# Side-chain replacements in an antibody Fv against a Coriobacteriia nucleotidyltransferase domain

An aspartate on a β-strand, set among largely hydrophobic neighbors, distinguishes this site on a nucleotidyltransferase domain from Coriobacteriia. The binder is an antibody Fv, with its VH and VL chains each numbered sequentially. All structures and outcomes here are computed, and none is measured.

Target: MNHLRLIDILDSNLELFSQFDHVYLFGSALSASGLSAGSDIDLLLLYSKYSDQLVSGCEQISQKLGNETGRVVDLTVLGIDEERHVGFLDRISPHYRKIK

Starting design: VH: DVKLVESGGGLVKPGGSLKLSCAASGFRFGLAKMSWVRQTPEKRLEWVAIIKVVTTRIYYSDSVKGRFTISRDNAKNTLYLQMSSLKSEDTAMYYCTRVAPSGRKSVYFDYWGQGTSVTVSS VL: DIQMTQSPASLSASVGETVTITCRASGNIYKSLAWYQQKQGKSPQLLVYNADNLADGVPSRFSGSGSGTQYSLKINSLQPEDFGSYYCQHSYSYPLTFGGGTKLEIK

Folding the sequences together gives this model.
Amino acid sequence: MNHLRLIDILDSNLELFSQFDHVYLFGSALSASGLSAGSDIDLLLLYSKYSDQLVSGCEQISQKLGNETGRVVDLTVLGIDEERHVGFLDRISPHYRKIK
Amino acid sequence: DVKLVESGGGLVKPGGSLKLSCAASGFRFGLAKMSWVRQTPEKRLEWVAIIKVVTTRIYYSDSVKGRFTISRDNAKNTLYLQMSSLKSEDTAMYYCTRVAPSGRKSVYFDYWGQGTSVTVSS
Amino acid sequence: DIQMTQSPASLSASVGETVTITCRASGNIYKSLAWYQQKQGKSPQLLVYNADNLADGVPSRFSGSGSGTQYSLKINSLQPEDFGSYYCQHSYSYPLTFGGGTKLEIK
Repeated sequence: MNHLRLIDILDSNLELFSQFDHVYLFGSALSASGLSAGSDIDLLLLYSKYSDQLVSGCEQISQKLGNETGRVVDLTVLGIDEERHVGFLDRISPHYRKIK
Repeated sequence: DVKLVESGGGLVKPGGSLKLSCAASGFRFGLAKMSWVRQTPEKRLEWVAIIKVVTTRIYYSDSVKGRFTISRDNAKNTLYLQMSSLKSEDTAMYYCTRVAPSGRKSVYFDYWGQGTSVTVSS
Repeated sequence: DIQMTQSPASLSASVGETVTITCRASGNIYKSLAWYQQKQGKSPQLLVYNADNLADGVPSRFSGSGSGTQYSLKINSLQPEDFGSYYCQHSYSYPLTFGGGTKLEIK
């Protein structure tokens, strides 16, 4: 799957991310050669307020995008303050794309 | 404060079954990736299994694949390890672990429980 | 599978000394390496992740380094609480594997 097709799929499914404040694509999907066969789609999902709906939101995201891409969707989920403490985006910079 | 408490260990005969539990608190369990790691009597650490945020993303070490099942119940904040067809080499202390969020492909365990002991002996 | 060879298997040192523990991977692991400390009777605790990042609350006398297949944990100015066992672990690929451990004992 090429990089641009994956971005189009993600942009067509923005409502899946309604429970999350920010969504980032990272990992091998952004490599110059695009996604190799069998590679995961890596997403970082940030939320500002916890709710139990975040967990069911993750299940819906994984199921819908897995069906549309034929790939495993690997989710990393952090509170915004938790991400700031961990420095996740700093560690993967500049190899990420903001989707939401 | 993050807390992981394992239970369900014990003595079992070869070929037997055992189910381990890990009660989690102090973090958003349903949003965390979780793992089991065991320590043999020789003090070697062996990764056993990992379960990602979505329960369909599960990986096993080759030594347990087909015999062990990792699972989670997010409503109960509990991680499980169902062990079947147990062998003497499965004798170990079993640790429940949380996978730290990583910005790279690396997987590492930032919190560990106290462990529960499993002995497989005739 | 990537194998981790950890050395030495045991090490005796005095308080105030500096020690170095090494791990060698059978293939490039691209800094996907963690170090754990296990005190006697306790569970392991994370010290270092991504080869050279200290986990929260770990004293600065600990440092990790390395790249490719060769990695080290250095402990400057040993304290009484530093004695115990140390393990490296790679996660470049499945299966995740640990080094054999290093037992650090008081001389």

In the starting model, that aspartate, target D74, forms salt bridges with VH K33 and VH K52, and VH K33 also hydrogen-bonds to target T76. VH L31 lies among target Y47, Y50, L54, V55 and V77. CDR-H2 meets target C58, S62 and V72, while VH P101 in CDR-H3 rests on target L78 and V86. VL Y49 and VL D56 hydrogen-bond to target R91 and H85, respectively. Each variant is built on and compared with the working design, the best obtained up to that point.

## VH G30T/VL D56T

VH G30T/VL D56T leaves predicted binding about the same and is not retained. In CDR-H1, the threonine hydrogen-bonds to target Y50, where glycine only grazed target V55. In CDR-L2, the replacement removes the hydrogen bond to target H85, and VH L31 also loses contact with target V55. The gain and losses may cancel.

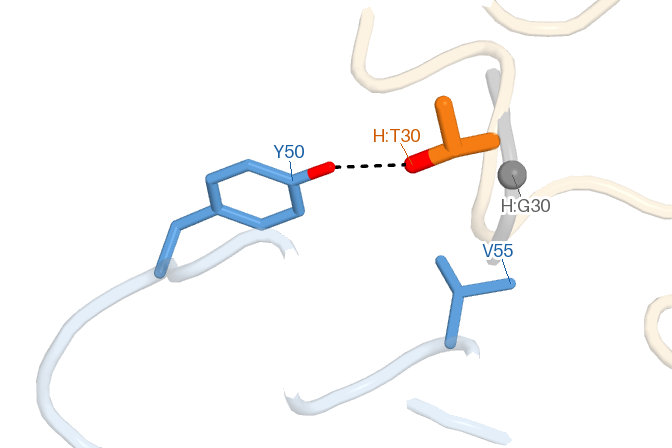
VH G30T near target Y50 and V55, with the old side chain gray, the new one orange and target residues blue. Dashes in these pictures mark polar contacts in a single prediction; the description keeps to bonds found in a majority of the models.

## VH T55S

VH T55S is computed to be neutral, so threonine stays. Neither residue holds a steady target contact from this CDR-H2 position, which suggests that the deleted methyl group contributes little.

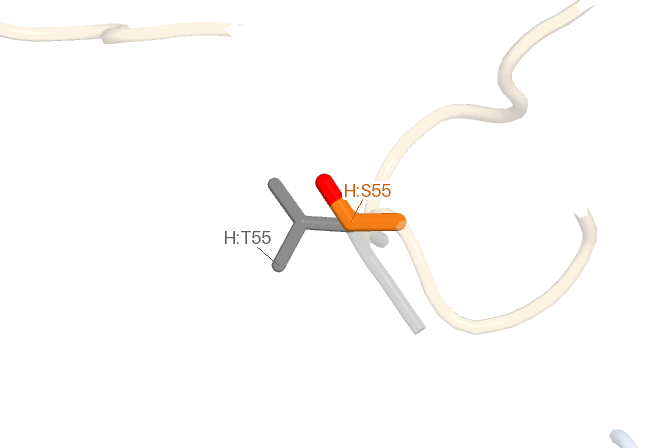
VH T55S, with no target residue close enough to be drawn.

## VH V53D

VH V53D is predicted to weaken binding and is discarded. The CDR-H2 valine sits against C58 on a target helix. Aspartate would bring a charge to this nonpolar contact, probably at a cost in desolvation, but the variant has no reliable modelled pose to confirm that.

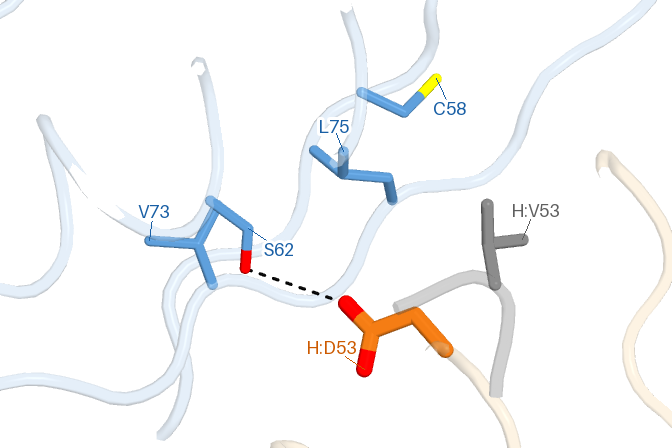
VH V53D with target C58, S62, V73 and L75.

## VH R28P/S102V/R104Q

With VH R28P/S102V/R104Q, the Fv is more likely to bind, by the model, and this variant becomes the working design. Proline in CDR-H1 keeps the contact arginine made with target Y50. In CDR-H3, VH S102 only brushed target F88, whereas valine packs against target V86 and hydrogen-bonds through its backbone to target R91. Glutamine settles on target I92, which VH R104 scarcely reached. VH K105 also gains contact with target D42 and a salt bridge to target D74. A closer CDR-H3 fit may explain the gain, but no single replacement can be credited.

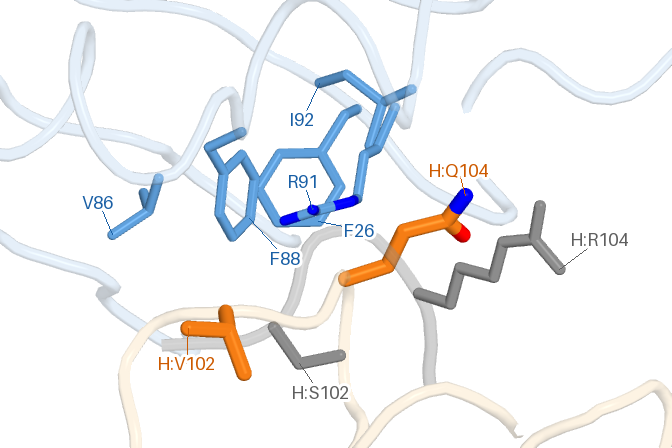
VH S102V and R104Q with target F26, V86, F88, R91 and I92.

## VH V102P/S106A/VL N53S

VH V102P/S106A/VL N53S is computed to be strongly unfavorable and is dropped. Proline gives up the valine's packing on target V86 and its backbone bond to target R91. VH Q104 leaves target I92, and VH K105 loses its bridge to target D74. VH 106 has no steady contact as either residue, while VL 53 loses a marginal one with target R91. Proline's constrained backbone may reshape CDR-H3, although its effect is not isolated.

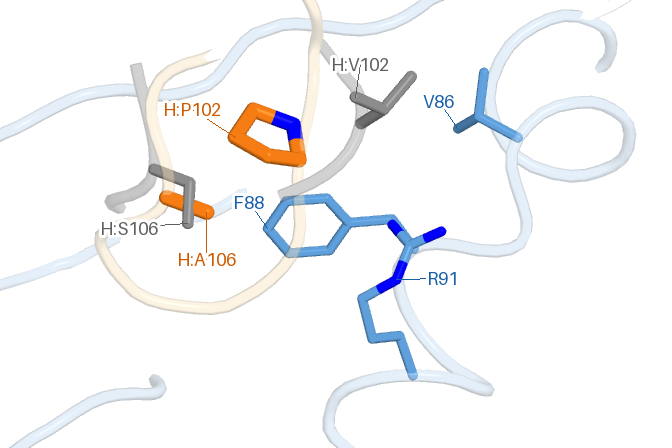
VH V102P and S106A with target V86, F88 and R91.

## VH Q104R

Restoring arginine through VH Q104R makes little predicted difference, and glutamine is kept. Both side chains lie against target I92, presumably through their methylene groups. The salt bridge from VH K105 to target D74 disappears without evident cost. Glutamine at this position is therefore unlikely to account alone for the earlier gain.

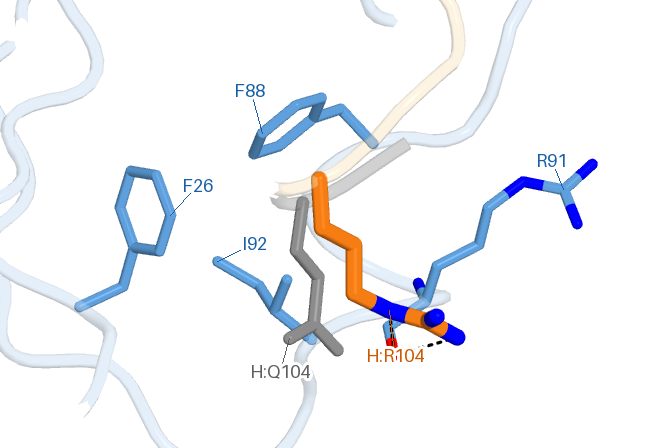
VH Q104R with target F26, F88, R91 and I92.

## VH P28L/K105R/VL N53Y

The model rates VH P28L/K105R/VL N53Y as much less likely to bind, and it is set aside. Leucine still meets target Y50, and the VL tyrosine makes fuller contact with target R91 than asparagine did. However, VH K105 bridged target D42 and D74, while arginine only skims target S28. The backbone bond from VH V102 to target R91 also goes. Preserving charge does not preserve these salt bridges, though any of the replacements could contribute to the decline.

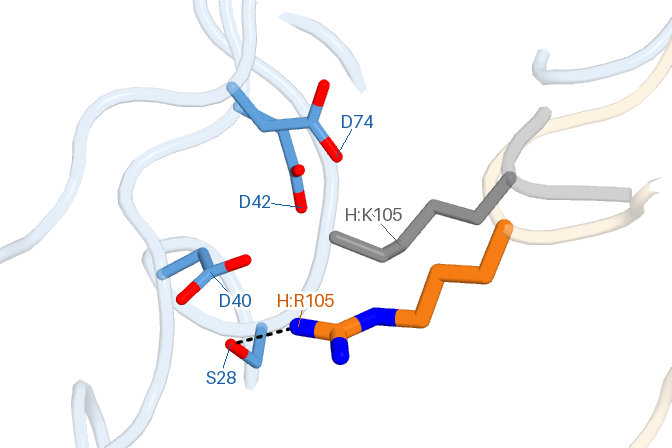
VH K105R with target S28, D40, D42 and D74.

## VH R57A

VH R57A is predicted to strengthen binding and is carried forward. In the preceding model, this CDR-H2 arginine forms a salt bridge with target D40 and lies against target V72. Alanine keeps only a glancing contact with that valine, and VH V54 loses contact with target C58. The contacts do not explain the gain. One possibility is that confining and partly desolvating arginine costs more than its salt bridge returns.

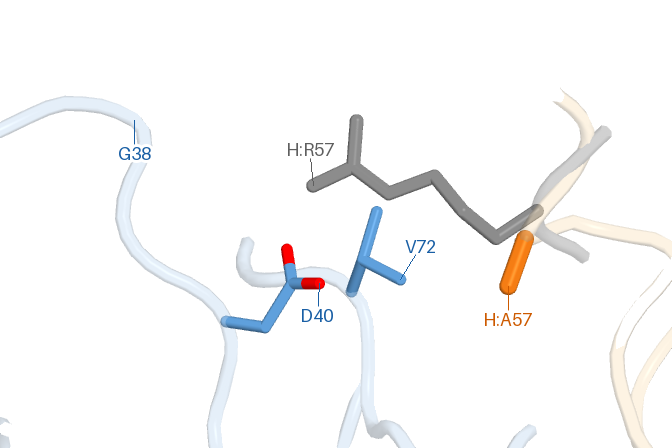
VH R57A with target G38, D40 and V72.

## VH A57Q

VH A57Q is computed to be favorable and enters the working design. Glutamine restores packing on target V72 and hydrogen-bonds to the backbone of target V73. Nearby, VH T55 gains hydrogen bonds to target E59, including one through its backbone, although VH K33 loses its bond to target T76. A neutral amide that reaches the strand appears to suit this position better than either short alanine or charged arginine.

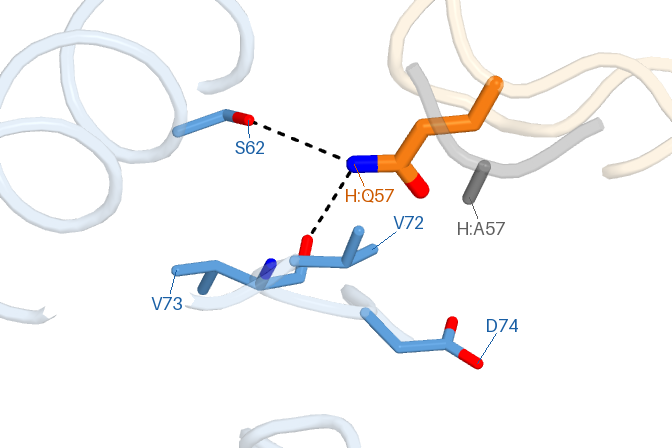
VH A57Q with target S62, V72, V73 and D74.

## VH T55S

In this background, VH T55S has essentially no effect on predicted binding and is not adopted. Threonine now hydrogen-bonds to target E59, whereas serine makes no steady contact despite retaining a hydroxyl. Those bonds seem to add little, perhaps because water satisfies the same groups comparably well.

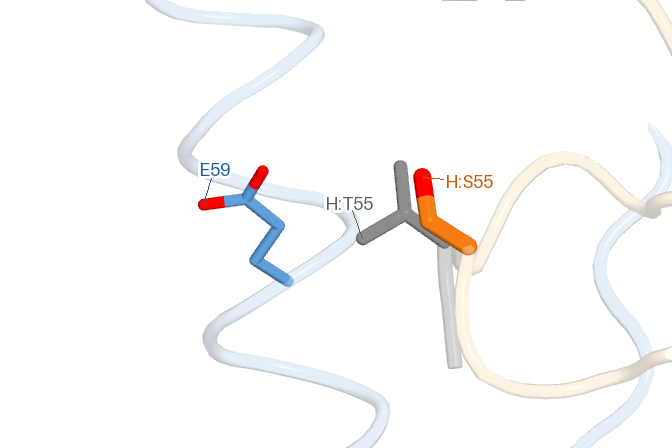
VH T55S with target E59.

## VH P28E/V102S

By the model, VH P28E/V102S is about as likely to bind as the working design, which stands. Glutamate takes over proline's contact with target Y50. Serine only grazes target V86 and R91, giving up the valine's packing on the former. VH K105 gains contact with target F26, while VL D56 stops packing on target H85. Neither proline nor valine appears indispensable, unless the replacements offset each other.

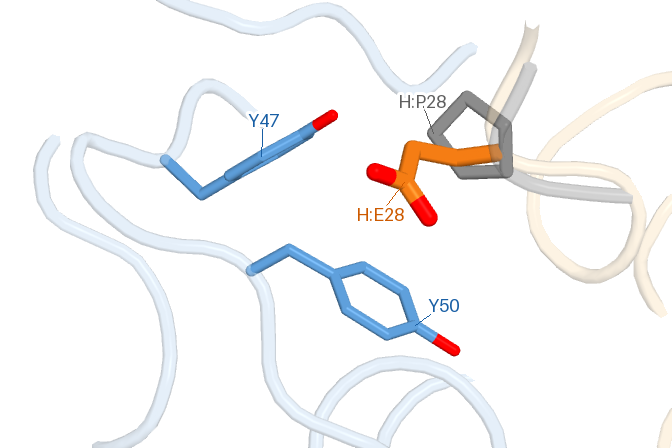
VH P28E with target Y47 and Y50.

## VH I58K/P101S

VH I58K/P101S is predicted to strengthen binding, and both replacements are kept. VH 58 in CDR-H2 has no steady target contact as isoleucine or lysine, and serine at VH 101 touches target L78 as proline did. VH Q104 loses target I92, and VH K105 loses its salt bridge to target D42. These contacts offer no explanation. Greater CDR-H3 freedom or a more polar exposed surface could help, but the replacements are not tested separately.

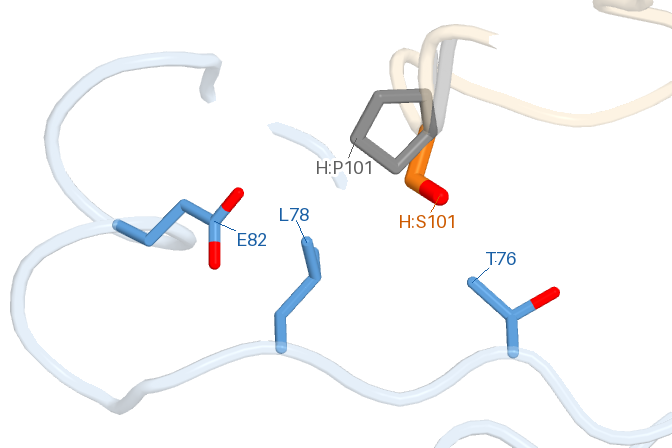
VH P101S with target T76, L78 and E82.

## VH P28H/V54L/G103Q

VH P28H/V54L/G103Q is predicted to weaken binding sharply and is not kept. Histidine maintains contact with target Y50. Leucine adds target C58 to the valine's contacts with target S62 and L75, while VH 103 remains at the fringe of target F88 and R91. VH T55 loses its bonds to target E59, and VL D56 its packing on target H85. Extra bulk may displace CDR-H2, or losing glycine may strain CDR-H3; the variant cannot distinguish these possibilities.

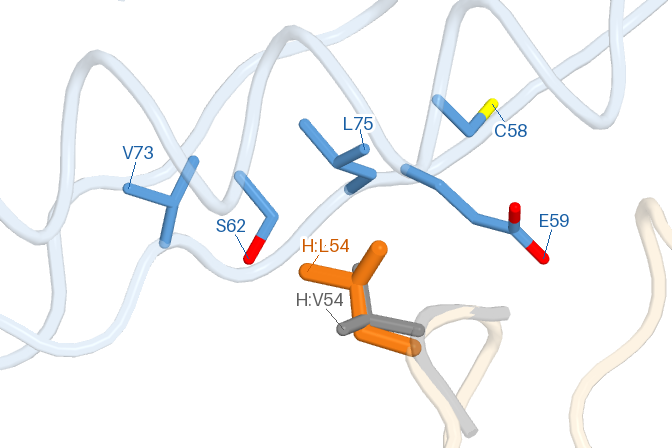
VH V54L with target C58, E59, S62, V73 and L75.

## VH K33I

VH K33I is computed to be unfavorable, so lysine stays. In the working design, this CDR-H1 residue bridges target D74 and hydrogen-bonds to target T76. Isoleucine can do neither and finds no steady contact. Packing is also lost between VH K52 and target D74, framework VH N74 and target V55, and VL D56 and target H85. VH K105 gains salt bridges to target D42 and D74, which apparently do not compensate.

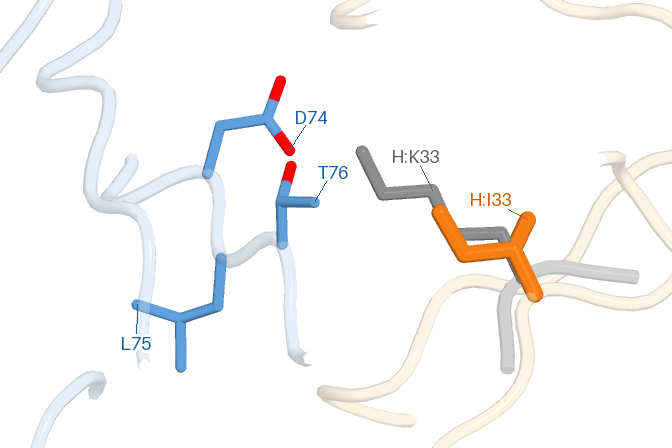
VH K33I with target D74, L75 and T76.

## VH K33S

VH K33S makes the Fv less likely to bind, by the model, and is discarded. Serine holds neither target D74 nor T76. VH K52 and VH N74 again lose their packing, although VH Q104 regains target I92. Since a hydrophobic and a small polar replacement both fall short, lysine's reach and positive charge probably matter together.

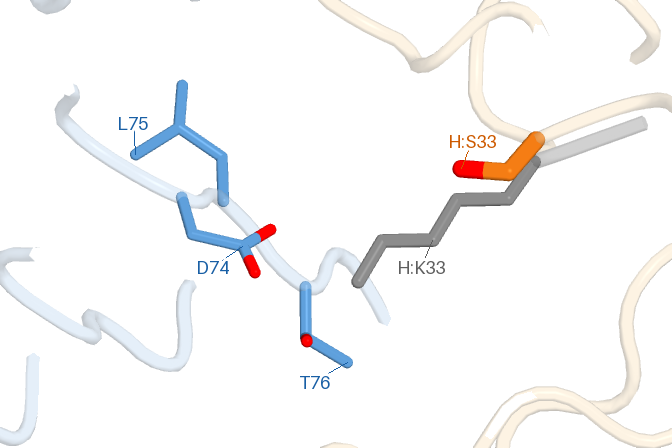
VH K33S with target D74, L75 and T76.

## VH G30I/G103Y

A large predicted weakening of binding follows VH G30I/G103Y, and both glycines are retained. They lie at the margins of target V55 and of target F88 and R91, respectively. The variant cannot be placed with confidence, so its contacts are unknown. Bulky residues may crowd the interface or disfavor loop conformations that glycine allows.

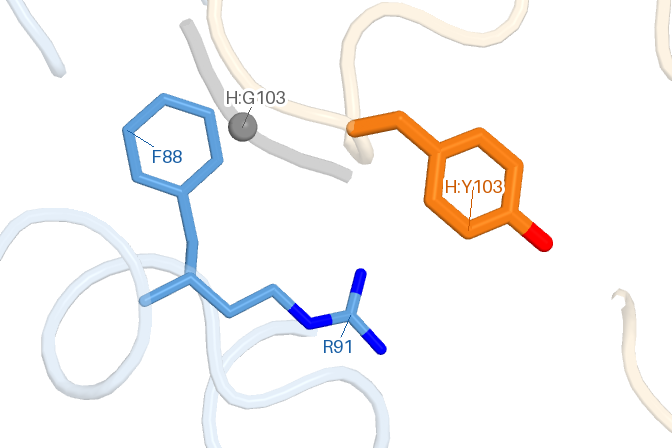
VH G103Y with target F88 and R91.

## VH L31M

VH L31M is computed to be strongly unfavorable, and leucine remains. Methionine keeps the contacts with target Y47, Y50, L54, V55 and V77 and adds target C58. Elsewhere, VH K105 gains target D42 and VL Y49 bonds to target R91, but VH N74, V102 and Q104 lose target V55, V86 and F26, respectively. Branched leucine probably fits this hydrophobic pocket better, whereas the longer, more flexible methionine may shift the whole Fv.

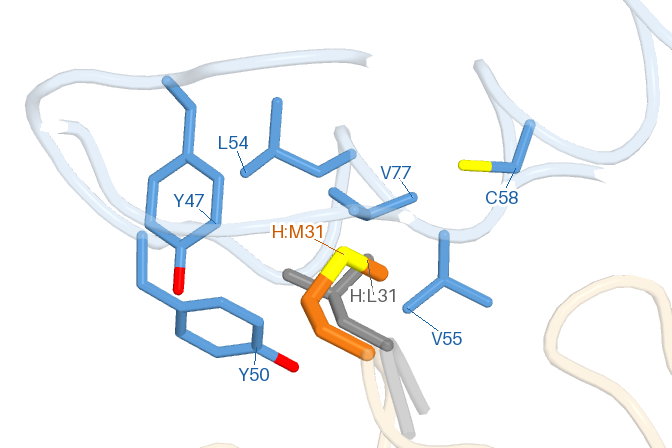
VH L31M with target Y47, Y50, L54, V55, C58 and V77.

## Final design and site preferences

The best design carries VH R28P/R57Q/I58K/P101S/S102V/R104Q with an unchanged VL. It is much more likely to bind than the starting design, by the model, and its interface is predicted with confidence.

Final design: VH: DVKLVESGGGLVKPGGSLKLSCAASGFPFGLAKMSWVRQTPEKRLEWVAIIKVVTTQKYYSDSVKGRFTISRDNAKNTLYLQMSSLKSEDTAMYYCTRVASVGQKSVYFDYWGQGTSVTVSS VL: DIQMTQSPASLSASVGETVTITCRASGNIYKSLAWYQQKQGKSPQLLVYNADNLADGVPSRFSGSGSGTQYSLKINSLQPEDFGSYYCQHSYSYPLTFGGGTKLEIK

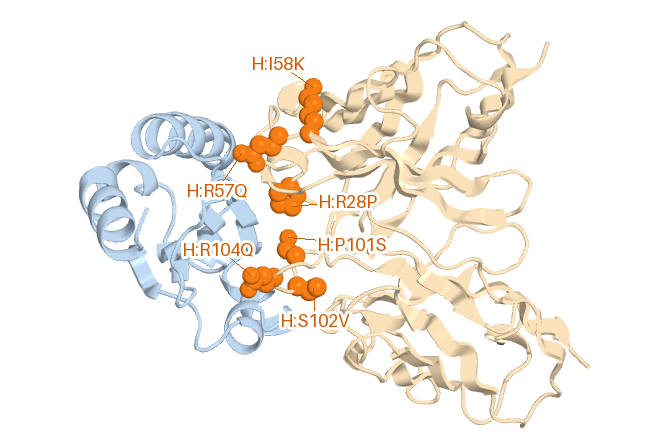
The final complex, with the target pale blue, the binder pale orange and side chains that differ from the start as orange spheres.

The predictions favor leucine at VH 31 in the pocket around target Y47, L54 and V77, and lysine at VH 33 facing target D74 and T76, alongside VH K52. In CDR-H2, they favor nonpolar valine at VH 53 against target C58 and neutral glutamine at VH 57 along target V72 and V73. VH S101 and V102 cover target L78 and V86, with hydrogen bonds from the VH 102 backbone and VL N53 to target R91 and from VL D56 to target H85. VH 28, 55 and 104 appear more tolerant.

The predictions disfavor methionine at VH 31, loss of the VH 33 lysine, aspartate at VH 53 and arginine at VH 57. Proline at VH 102, arginine at VH 105, leucine at VH 54 and large residues at VH 103 also warrant caution, although each appears only alongside other replacements. Overall, the modelled site favors well-fitted side chains and well-placed charge over additional contacts.